Antibody binding at the MATH domain of mouse TD and POZ domain-containing protein 4

This site asks a binder to pair with clustered glutamates, cover hydrophobic side chains and satisfy exposed backbone groups at the same time. It lies on the MATH domain of mouse TD and POZ domain-containing protein 4, and the binder is an antibody Fv. All structures and binding effects here come from computation rather than measurement.

Target sequence: KLCYRWTISNFSFFVEETEEYITSLVFSLEDNDKMTWCLRVYPTGVDEKNKDYVSLYLILLSCEKGSVWAKFEVCILNAKGEKCNTERIPSFSRIQPHQPFGFEKFITRDSFLSPAQVLTPDDKFTLLCKV

Starting design: VH: QVQLVQSGAEVKKPGASVKVSCKASGYTFTSYNDHWVRQAPGQGLEWMGRIRNDSGSTKYAPRLQDRVTMTRDTSTSTVYMELSSLRSEDTAVYYCARQDFWSLDYWGQGTTVTVSS VL: DVVMTQSPLSLPVTLGQPASISCKSSQSFEEYGVELNINWFQQRPGQSPRRLIYWIFNRDSGVPDRFSGSGSGTDFTLKISRVEAEDVGVYYCMQDLLGRYTFGQGTRLEIK

This is the structural model for those sequences.
Amino acid sequence: KLCYRWTISNFSFFVEETEEYITSLVFSLEDNDKMTWCLRVYPTGVDEKNKDYVSLYLILLSCEKGSVWAKFEVCILNAKGEKCNTERIPSFSRIQPHQPFGFEKFITRDSFLSPAQVLTPDDKFTLLCKV
Amino acid sequence: QVQLVQSGAEVKKPGASVKVSCKASGYTFTSYNDHWVRQAPGQGLEWMGRIRNDSGSTKYAPRLQDRVTMTRDTSTSTVYMELSSLRSEDTAVYYCARQDFWSLDYWGQGTTVTVSS
Amino acid sequence: DVVMTQSPLSLPVTLGQPASISCKSSQSFEEYGVELNINWFQQRPGQSPRRLIYWIFNRDSGVPDRFSGSGSGTDFTLKISRVEAEDVGVYYCMQDLLGRYTFGQGTRLEIK
Repeated sequence: KLCYRWTISNFSFFVEETEEYITSLVFSLEDNDKMTWCLRVYPTGVDEKNKDYVSLYLILLSCEKGSVWAKFEVCILNAKGEKCNTERIPSFSRIQPHQPFGFEKFITRDSFLSPAQVLTPDDKFTLLCKV
Repeated sequence: QVQLVQSGAEVKKPGASVKVSCKASGYTFTSYNDHWVRQAPGQGLEWMGRIRNDSGSTKYAPRLQDRVTMTRDTSTSTVYMELSSLRSEDTAVYYCARQDFWSLDYWGQGTTVTVSS
Repeated sequence: DVVMTQSPLSLPVTLGQPASISCKSSQSFEEYGVELNINWFQQRPGQSPRRLIYWIFNRDSGVPDRFSGSGSGTDFTLKISRVEAEDVGVYYCMQDLLGRYTFGQGTRLEIK
């Protein structure tokens, strides 16, 4: 199992317009550069149909065999470090490097911006994923 | 199968405007964005801007934003780039290109625009 | 603004030998948890540009395996393991941050 914690600092600097995205650093299992990943988040949606949502994707960057079978789970960590808005693809799925894999509608922007949950404390947005 | 076919070469005088078209085929037009990139003679590539084909929303390079306008016609699957107040340094080949999930995967054949007095 | 600087600008190479092209960005966003989306394009004489590498490492469909990409932070590299006659042309790196694209100046590859 691979776990990755992605913290985007100065998050408001990167959220300028709809359809724009932010990409994480490359991550992999320790000592395994044969299979590498990153995350991509669209704070105002991947396209016009999804403008009221945050979209979030897992991206396979490289692998030896052309594809990988994996499950995917991701959540947001709030100001207290608690998991919020957990989304899962619970069955093993075949993931290829050129295909988006994840959630067009990860969380509504209303929920994301809600003052009841502080999801960008100190202008940081933190995601925790398991592959 | 995927094709981007651009309008023909243009010769213009300084101060005029030019409008270049780019007709898409072989894919669902509104599922992709289109970009315009130009190349002056002997020079490198310069990104001009992009248009979202689903909404018509645009983003332009800051150097050009006062002079460039991009539009699209979803009924004909065609993107347009208009550049006004032309100068001799606008002489270039103008390319349209399709944005997939990653970047610019298909390019048009280019349209030469010559600005001369 | 992120400025992309390629080196060398002119690269004469003997047929069958390796070639390496460097692309450096004027800044990095790693301290904010963000990586630049780097792409590489080839423009053969008289032709439109063609994408070779998307997202730093990934060869596009139909691109020979003698082309490879690498890098992180501010330093990115395109390598050709064995240069062939058809590889003559200009190579551009491109960064994408927040939907704004910026190209490097180009590297002209020629056969000696």

Numbering is sequential along each chain. Substitutions are made on the current lead, initially the starting design.

1. Light-chain Asn58Ser changes a CDR-L2 residue that grazes target Leu61. Swapping in serine is predicted to leave a slightly stronger binder, which becomes the current lead. Serine brushes target Leu61 and His98, while heavy-chain contacts shift around target Glu19 and Glu20. Neither change clearly explains the gain.

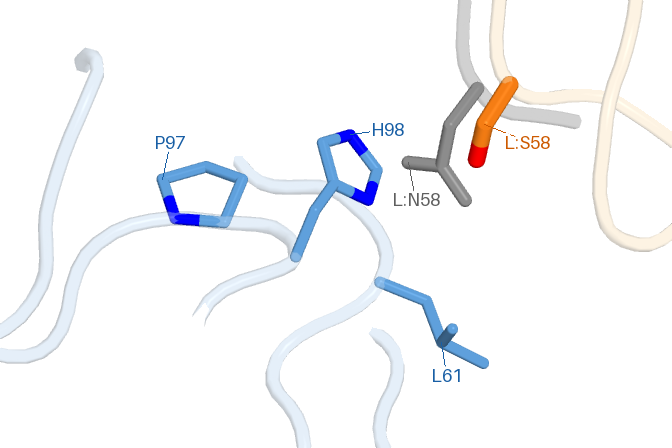
Light-chain Asn58Ser near target Leu61, Pro97 and His98, with the old side chain gray, the new one orange and target residues blue. In every panel, a dashed line is a polar contact in that particular model; some don't hold up in repeat predictions, and the text doesn't count them.

2. This mutant carries heavy-chain Arg50Lys + light-chain Gly33Ile + light-chain Gly99Glu. The arginine forms salt bridges with target Glu19 and Glu20, light-chain Gly33 hydrogen-bonds through its backbone to target Trp6, and light-chain Gly99 skims target Thr18. With these substitutions, predicted affinity falls sharply. No reliable bound structure emerges, so contacts cannot explain the loss.

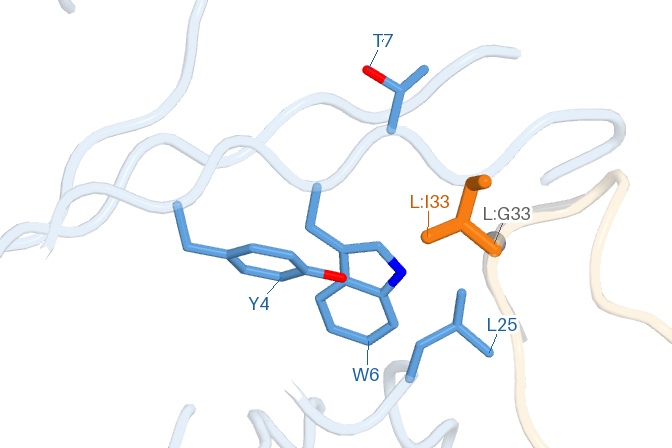
Light-chain Gly33Ile with target Tyr4, Trp6, Thr7 and Leu25.

3. Heavy-chain Lys59His replaces a CDR-H2 lysine that hydrogen-bonds to the target backbone at Glu17 and Thr18 and rests against target Glu19. The mutant is modelled to bind about as strongly as the current lead, which stays. Histidine both touches and hydrogen-bonds to target Glu19, probably an even exchange of polar contacts.

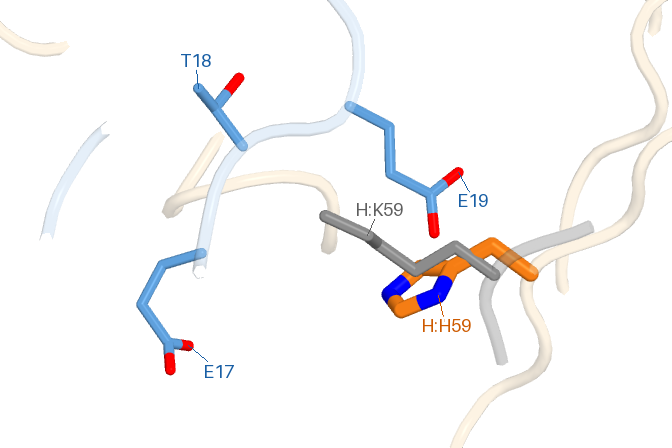
Heavy-chain Lys59His with target Glu17, Thr18 and Glu19.

4. In heavy-chain Ser57Lys + heavy-chain Ser103Tyr + light-chain Tyr32Phe, the first serine grazes target Glu19 and the second has no lasting contact. The CDR-L1 tyrosine pairs backbones with target Ser9 and lies against target Ser9, Asn10 and Phe14. The combination seems to help predicted binding and becomes the current lead. Phenylalanine keeps the tyrosine's contacts, suggesting the hydroxyl is dispensable, and neither new heavy-chain residue steadily touches the target. The source of the gain is unclear.

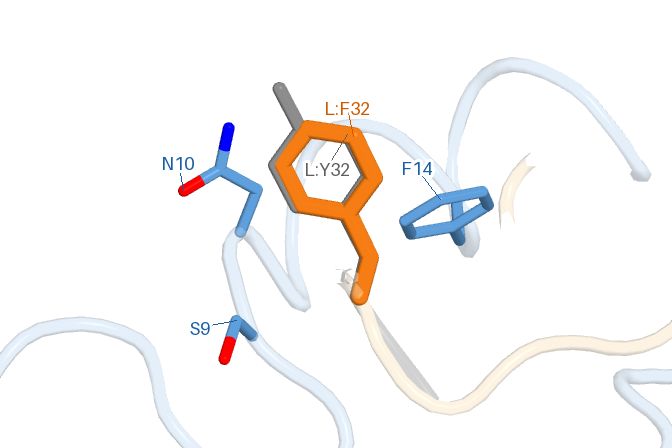
Light-chain Tyr32Phe with target Ser9, Asn10 and Phe14.

5. Heavy-chain Phe101Tyr + light-chain Phe32Leu + light-chain Val34Ile alters hydrophobic contacts. The CDR-H3 phenylalanine meets target Ile59 and Pro100, the CDR-L1 phenylalanine covers target Ser9, Asn10 and Phe14, and the valine sits against target Phe14 and Ile22. The computed binding verdict is much worsened. Tyrosine loses target Ile59, leucine loses target Asn10, and isoleucine adds target Ile8. Poorer packing may be responsible, but no substitution is isolated.

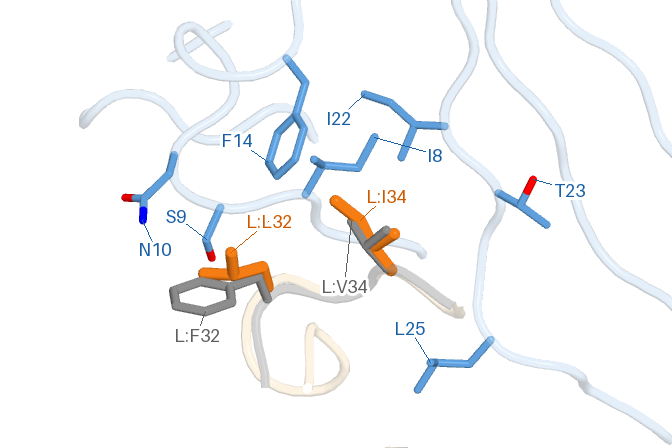
Light-chain Phe32Leu + Val34Ile with target Ile8, Ser9, Asn10, Phe14 and Ile22.

6. Heavy-chain Phe101Asn replaces the ring lying against target Ile59 and Pro100. Predicted affinity afterwards stands below that of the current lead. Asparagine keeps target Pro100 and hydrogen-bonds to the backbone of target His98, but loses target Ile59. The polar bond apparently cannot replace the ring's hydrophobic packing.

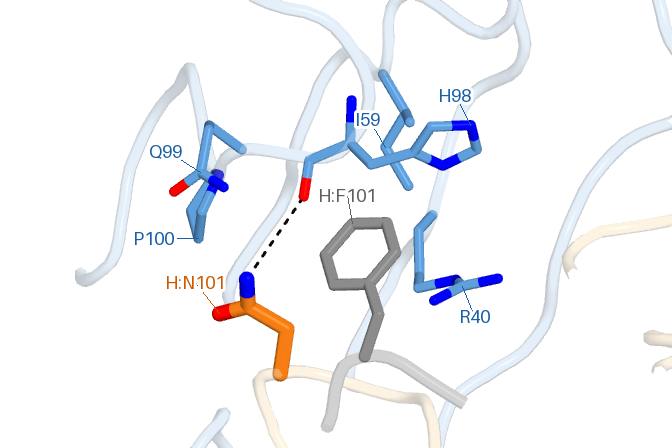
Heavy-chain Phe101Asn with target Ile59, His98 and Pro100.

7. Heavy-chain Lys59Leu + light-chain Val34Tyr changes the lysine bonded to the backbone of target Glu17 and Thr18, and the valine against target Phe14 and Ile22. The swap is expected to leave a far weaker binder. The mutant cannot be placed reliably on the target, so reasons are conjecture: leucine's side chain cannot hydrogen-bond, and tyrosine may be too bulky.

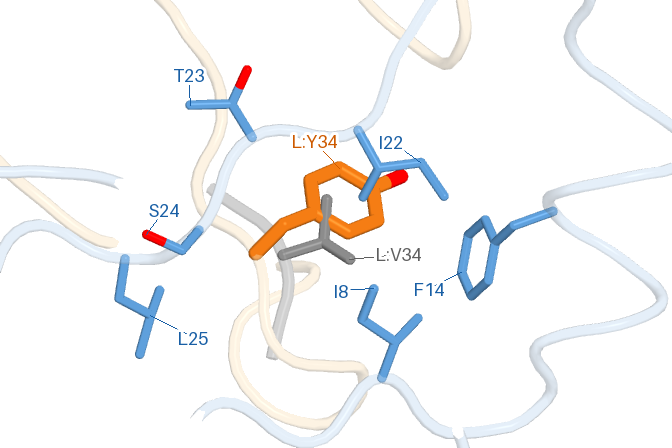
Light-chain Val34Tyr with target Ile8, Phe14 and Ile22.

8. In heavy-chain Tyr103Thr + light-chain Val34Phe + light-chain Leu98Tyr, the outgoing tyrosine has no persistent contact, the valine meets target Phe14 and Ile22, and the CDR-L3 leucine meets target Phe14, Glu17 and Thr18. Should the binder carry all three, its affinity is predicted to fall steeply. Threonine stays clear of the target and phenylalanine keeps the valine's partners, but the new tyrosine retains only target Phe14. The larger rings may crowd this patch.

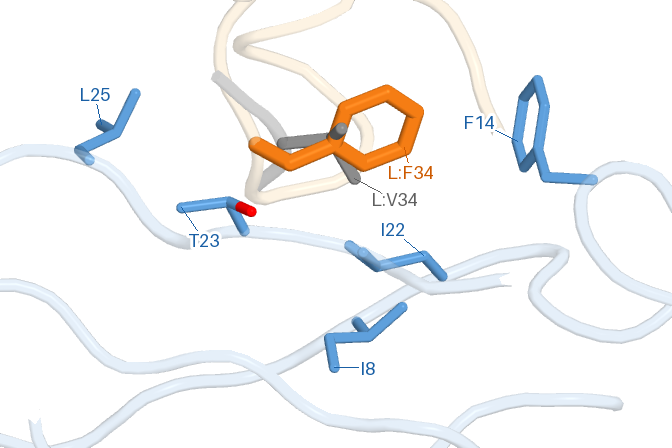
Light-chain Val34Phe with target Ile8, Phe14 and Ile22.

9. Light-chain Phe29Leu + Val34Ile + Glu35Ser lies within CDR-L1. The phenylalanine touches target Phe14, the valine touches target Phe14 and Ile22, and the glutamate pairs backbones with target Thr23 while leaning on target Leu25. The mutant is modelled to bind less strongly than the current lead. Those contacts persist, isoleucine adds target Ile8, and serine bonds to the backbone of target Ser24. Heavy-chain Asp54, however, approaches target Asp47 and Glu48, so charge repulsion may contribute.

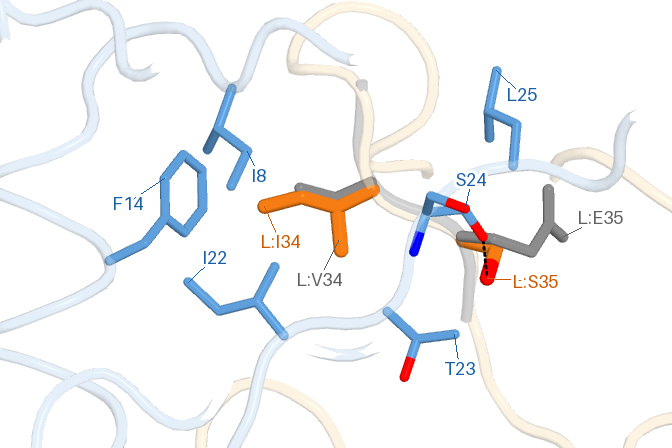
Light-chain Val34Ile + Glu35Ser with target Phe14, Ile22, Thr23, Ser24 and Leu25.

10. Heavy-chain Phe101Leu + light-chain Phe32Tyr + light-chain Glu35Gln changes residues that respectively contact target Ile59 and Pro100; target Ser9, Asn10 and Phe14; and target Thr23 and Leu25. The set seems to hurt predicted binding. Both light-chain replacements keep their contacts, whereas leucine loses target Ile59. That echoes mutant 6 and suggests the missing ring matters, without proving it.

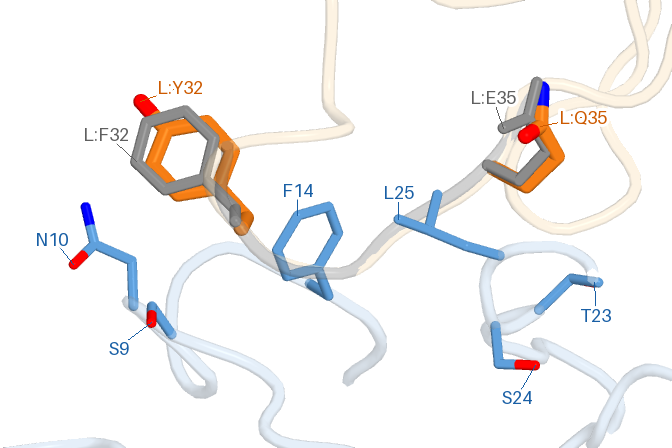
Light-chain Phe32Tyr + Glu35Gln with target Ser9, Asn10, Phe14, Thr23 and Leu25.

11. Light-chain Trp55Tyr replaces a CDR-L2 ring covering target Thr23, Val26 and Leu61. The computed verdict is roughly steady binding, and the current lead stays. Tyrosine keeps these partners, adds target Cys38 and bonds to the backbone of target Ser24, while some contacts elsewhere lapse. Either aromatic residue appears to suit this surface.

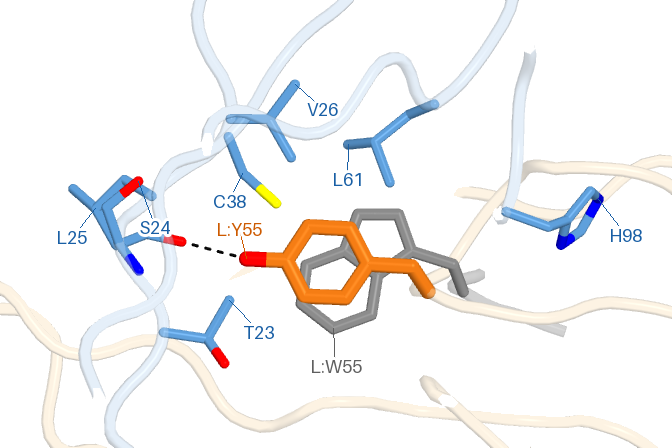
Light-chain Trp55Tyr with target Thr23, Ser24, Val26, Cys38 and Leu61.

12. Heavy-chain Phe101Tyr + light-chain Val34Ile changes the ring on target Ile59 and Pro100 and the valine on target Phe14 and Ile22. Predicted affinity stands far below that of the current lead. Isoleucine keeps the valine's partners, while tyrosine again loses target Ile59, perhaps because its hydroxyl displaces the ring. A large loss therefore does not require mutant 5's light-chain Phe32Leu, though the shares of these two substitutions remain unresolved.

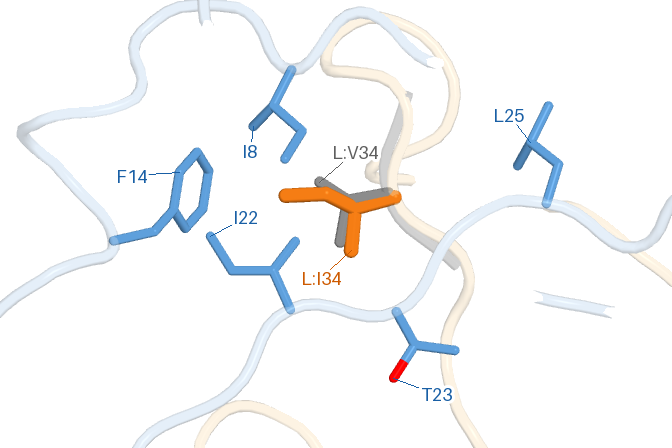
Light-chain Val34Ile with target Ile8, Phe14 and Ile22.

13. In light-chain Val34Met + Trp55Ile + Phe57His, the valine meets target Phe14 and Ile22, the tryptophan covers target Thr23, Val26 and Leu61, and the phenylalanine skims target Thr36 and Ser62. Swapping in all three is predicted to leave a much weaker binder. Methionine keeps the valine's partners, and histidine brushes target Val26 and Leu61. Isoleucine touches target Ile59 and Leu61 but gives up target Thr23 and Val26, so lost aromatic coverage is one plausible cause.

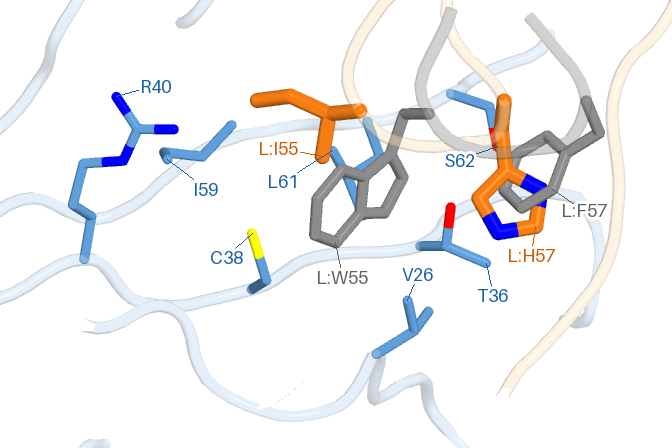
Light-chain Trp55Ile + Phe57His with target Val26, Thr36, Ile59, Leu61 and Ser62.

14. Light-chain Phe57His alone changes the ring that skims target Thr36 and Ser62. Should the binder carry it, affinity is expected to hold about steady, and the current lead stays. Histidine makes the same glancing contacts, which suggests that mutant 13's loss comes from its other substitutions.

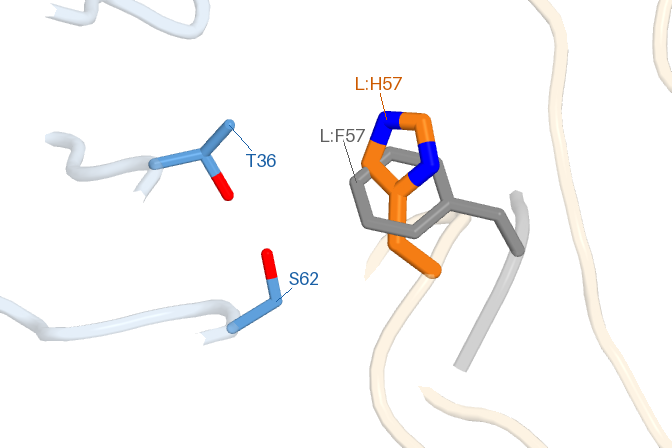
Light-chain Phe57His with target Thr36 and Ser62.

15. Heavy-chain Trp102Phe + light-chain Glu35Ser changes a CDR-H3 tryptophan against target Arg40, Ile59 and Leu61, and the glutamate at target Thr23 and Leu25. The mutant is modelled to bind more strongly than the current lead and replaces it. Phenylalanine settles against target Ile59 and His98, and serine preserves the glutamate's contacts. A smaller ring may fit better, or shedding a negative charge may suit this acidic site; the effects cannot be separated.

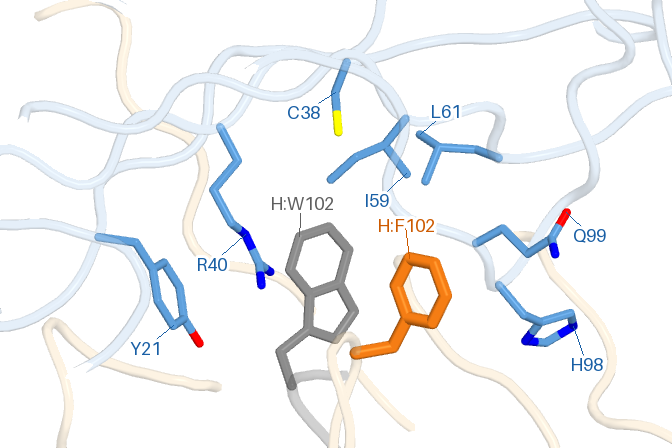
Heavy-chain Trp102Phe with target Arg40, Ile59, Leu61 and His98.

Mutant 15 is the best design overall, with a confidently modelled interface and predicted binding far better than the start. It carries heavy-chain Ser57Lys + Trp102Phe + Ser103Tyr and light-chain Tyr32Phe + Glu35Ser + Asn58Ser.

Final design: VH: QVQLVQSGAEVKKPGASVKVSCKASGYTFTSYNDHWVRQAPGQGLEWMGRIRNDSGKTKYAPRLQDRVTMTRDTSTSTVYMELSSLRSEDTAVYYCARQDFFYLDYWGQGTTVTVSS VL: DVVMTQSPLSLPVTLGQPASISCKSSQSFEEFGVSLNINWFQQRPGQSPRRLIYWIFSRDSGVPDRFSGSGSGTDFTLKISRVEAEDVGVYYCMQDLLGRYTFGQGTRLEIK

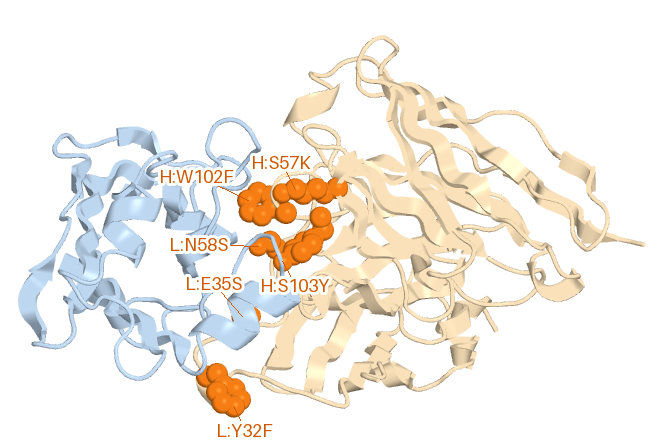
The whole final complex, with the target pale blue, the binder pale orange and side chains that differ from the start as orange spheres.

The predictions favor an aromatic core. Heavy-chain Phe101 finally lies against target Arg40, Tyr42, Tyr57, Ile59 and Pro100, with heavy-chain Phe102 alongside. Light-chain position 55 covers target Thr23 and Leu61 about equally well as tryptophan or tyrosine. Around target Phe14, the favored residues are light-chain Phe29, Phe32, Val34 and Leu98, while the CDR-L1 backbone hydrogen-bonds to target Trp6, Ser9 and Thr23. The target's acidic stretch takes polar or basic partners: heavy-chain Asn33, Arg52 and Lys59, with histidine tolerated at the last.

The predictions argue against replacing heavy-chain Phe101, since asparagine, leucine and tyrosine all lose target Ile59. They also favor keeping light-chain Val34 small: every mutant that enlarges it has weaker computed binding, although always alongside other substitutions.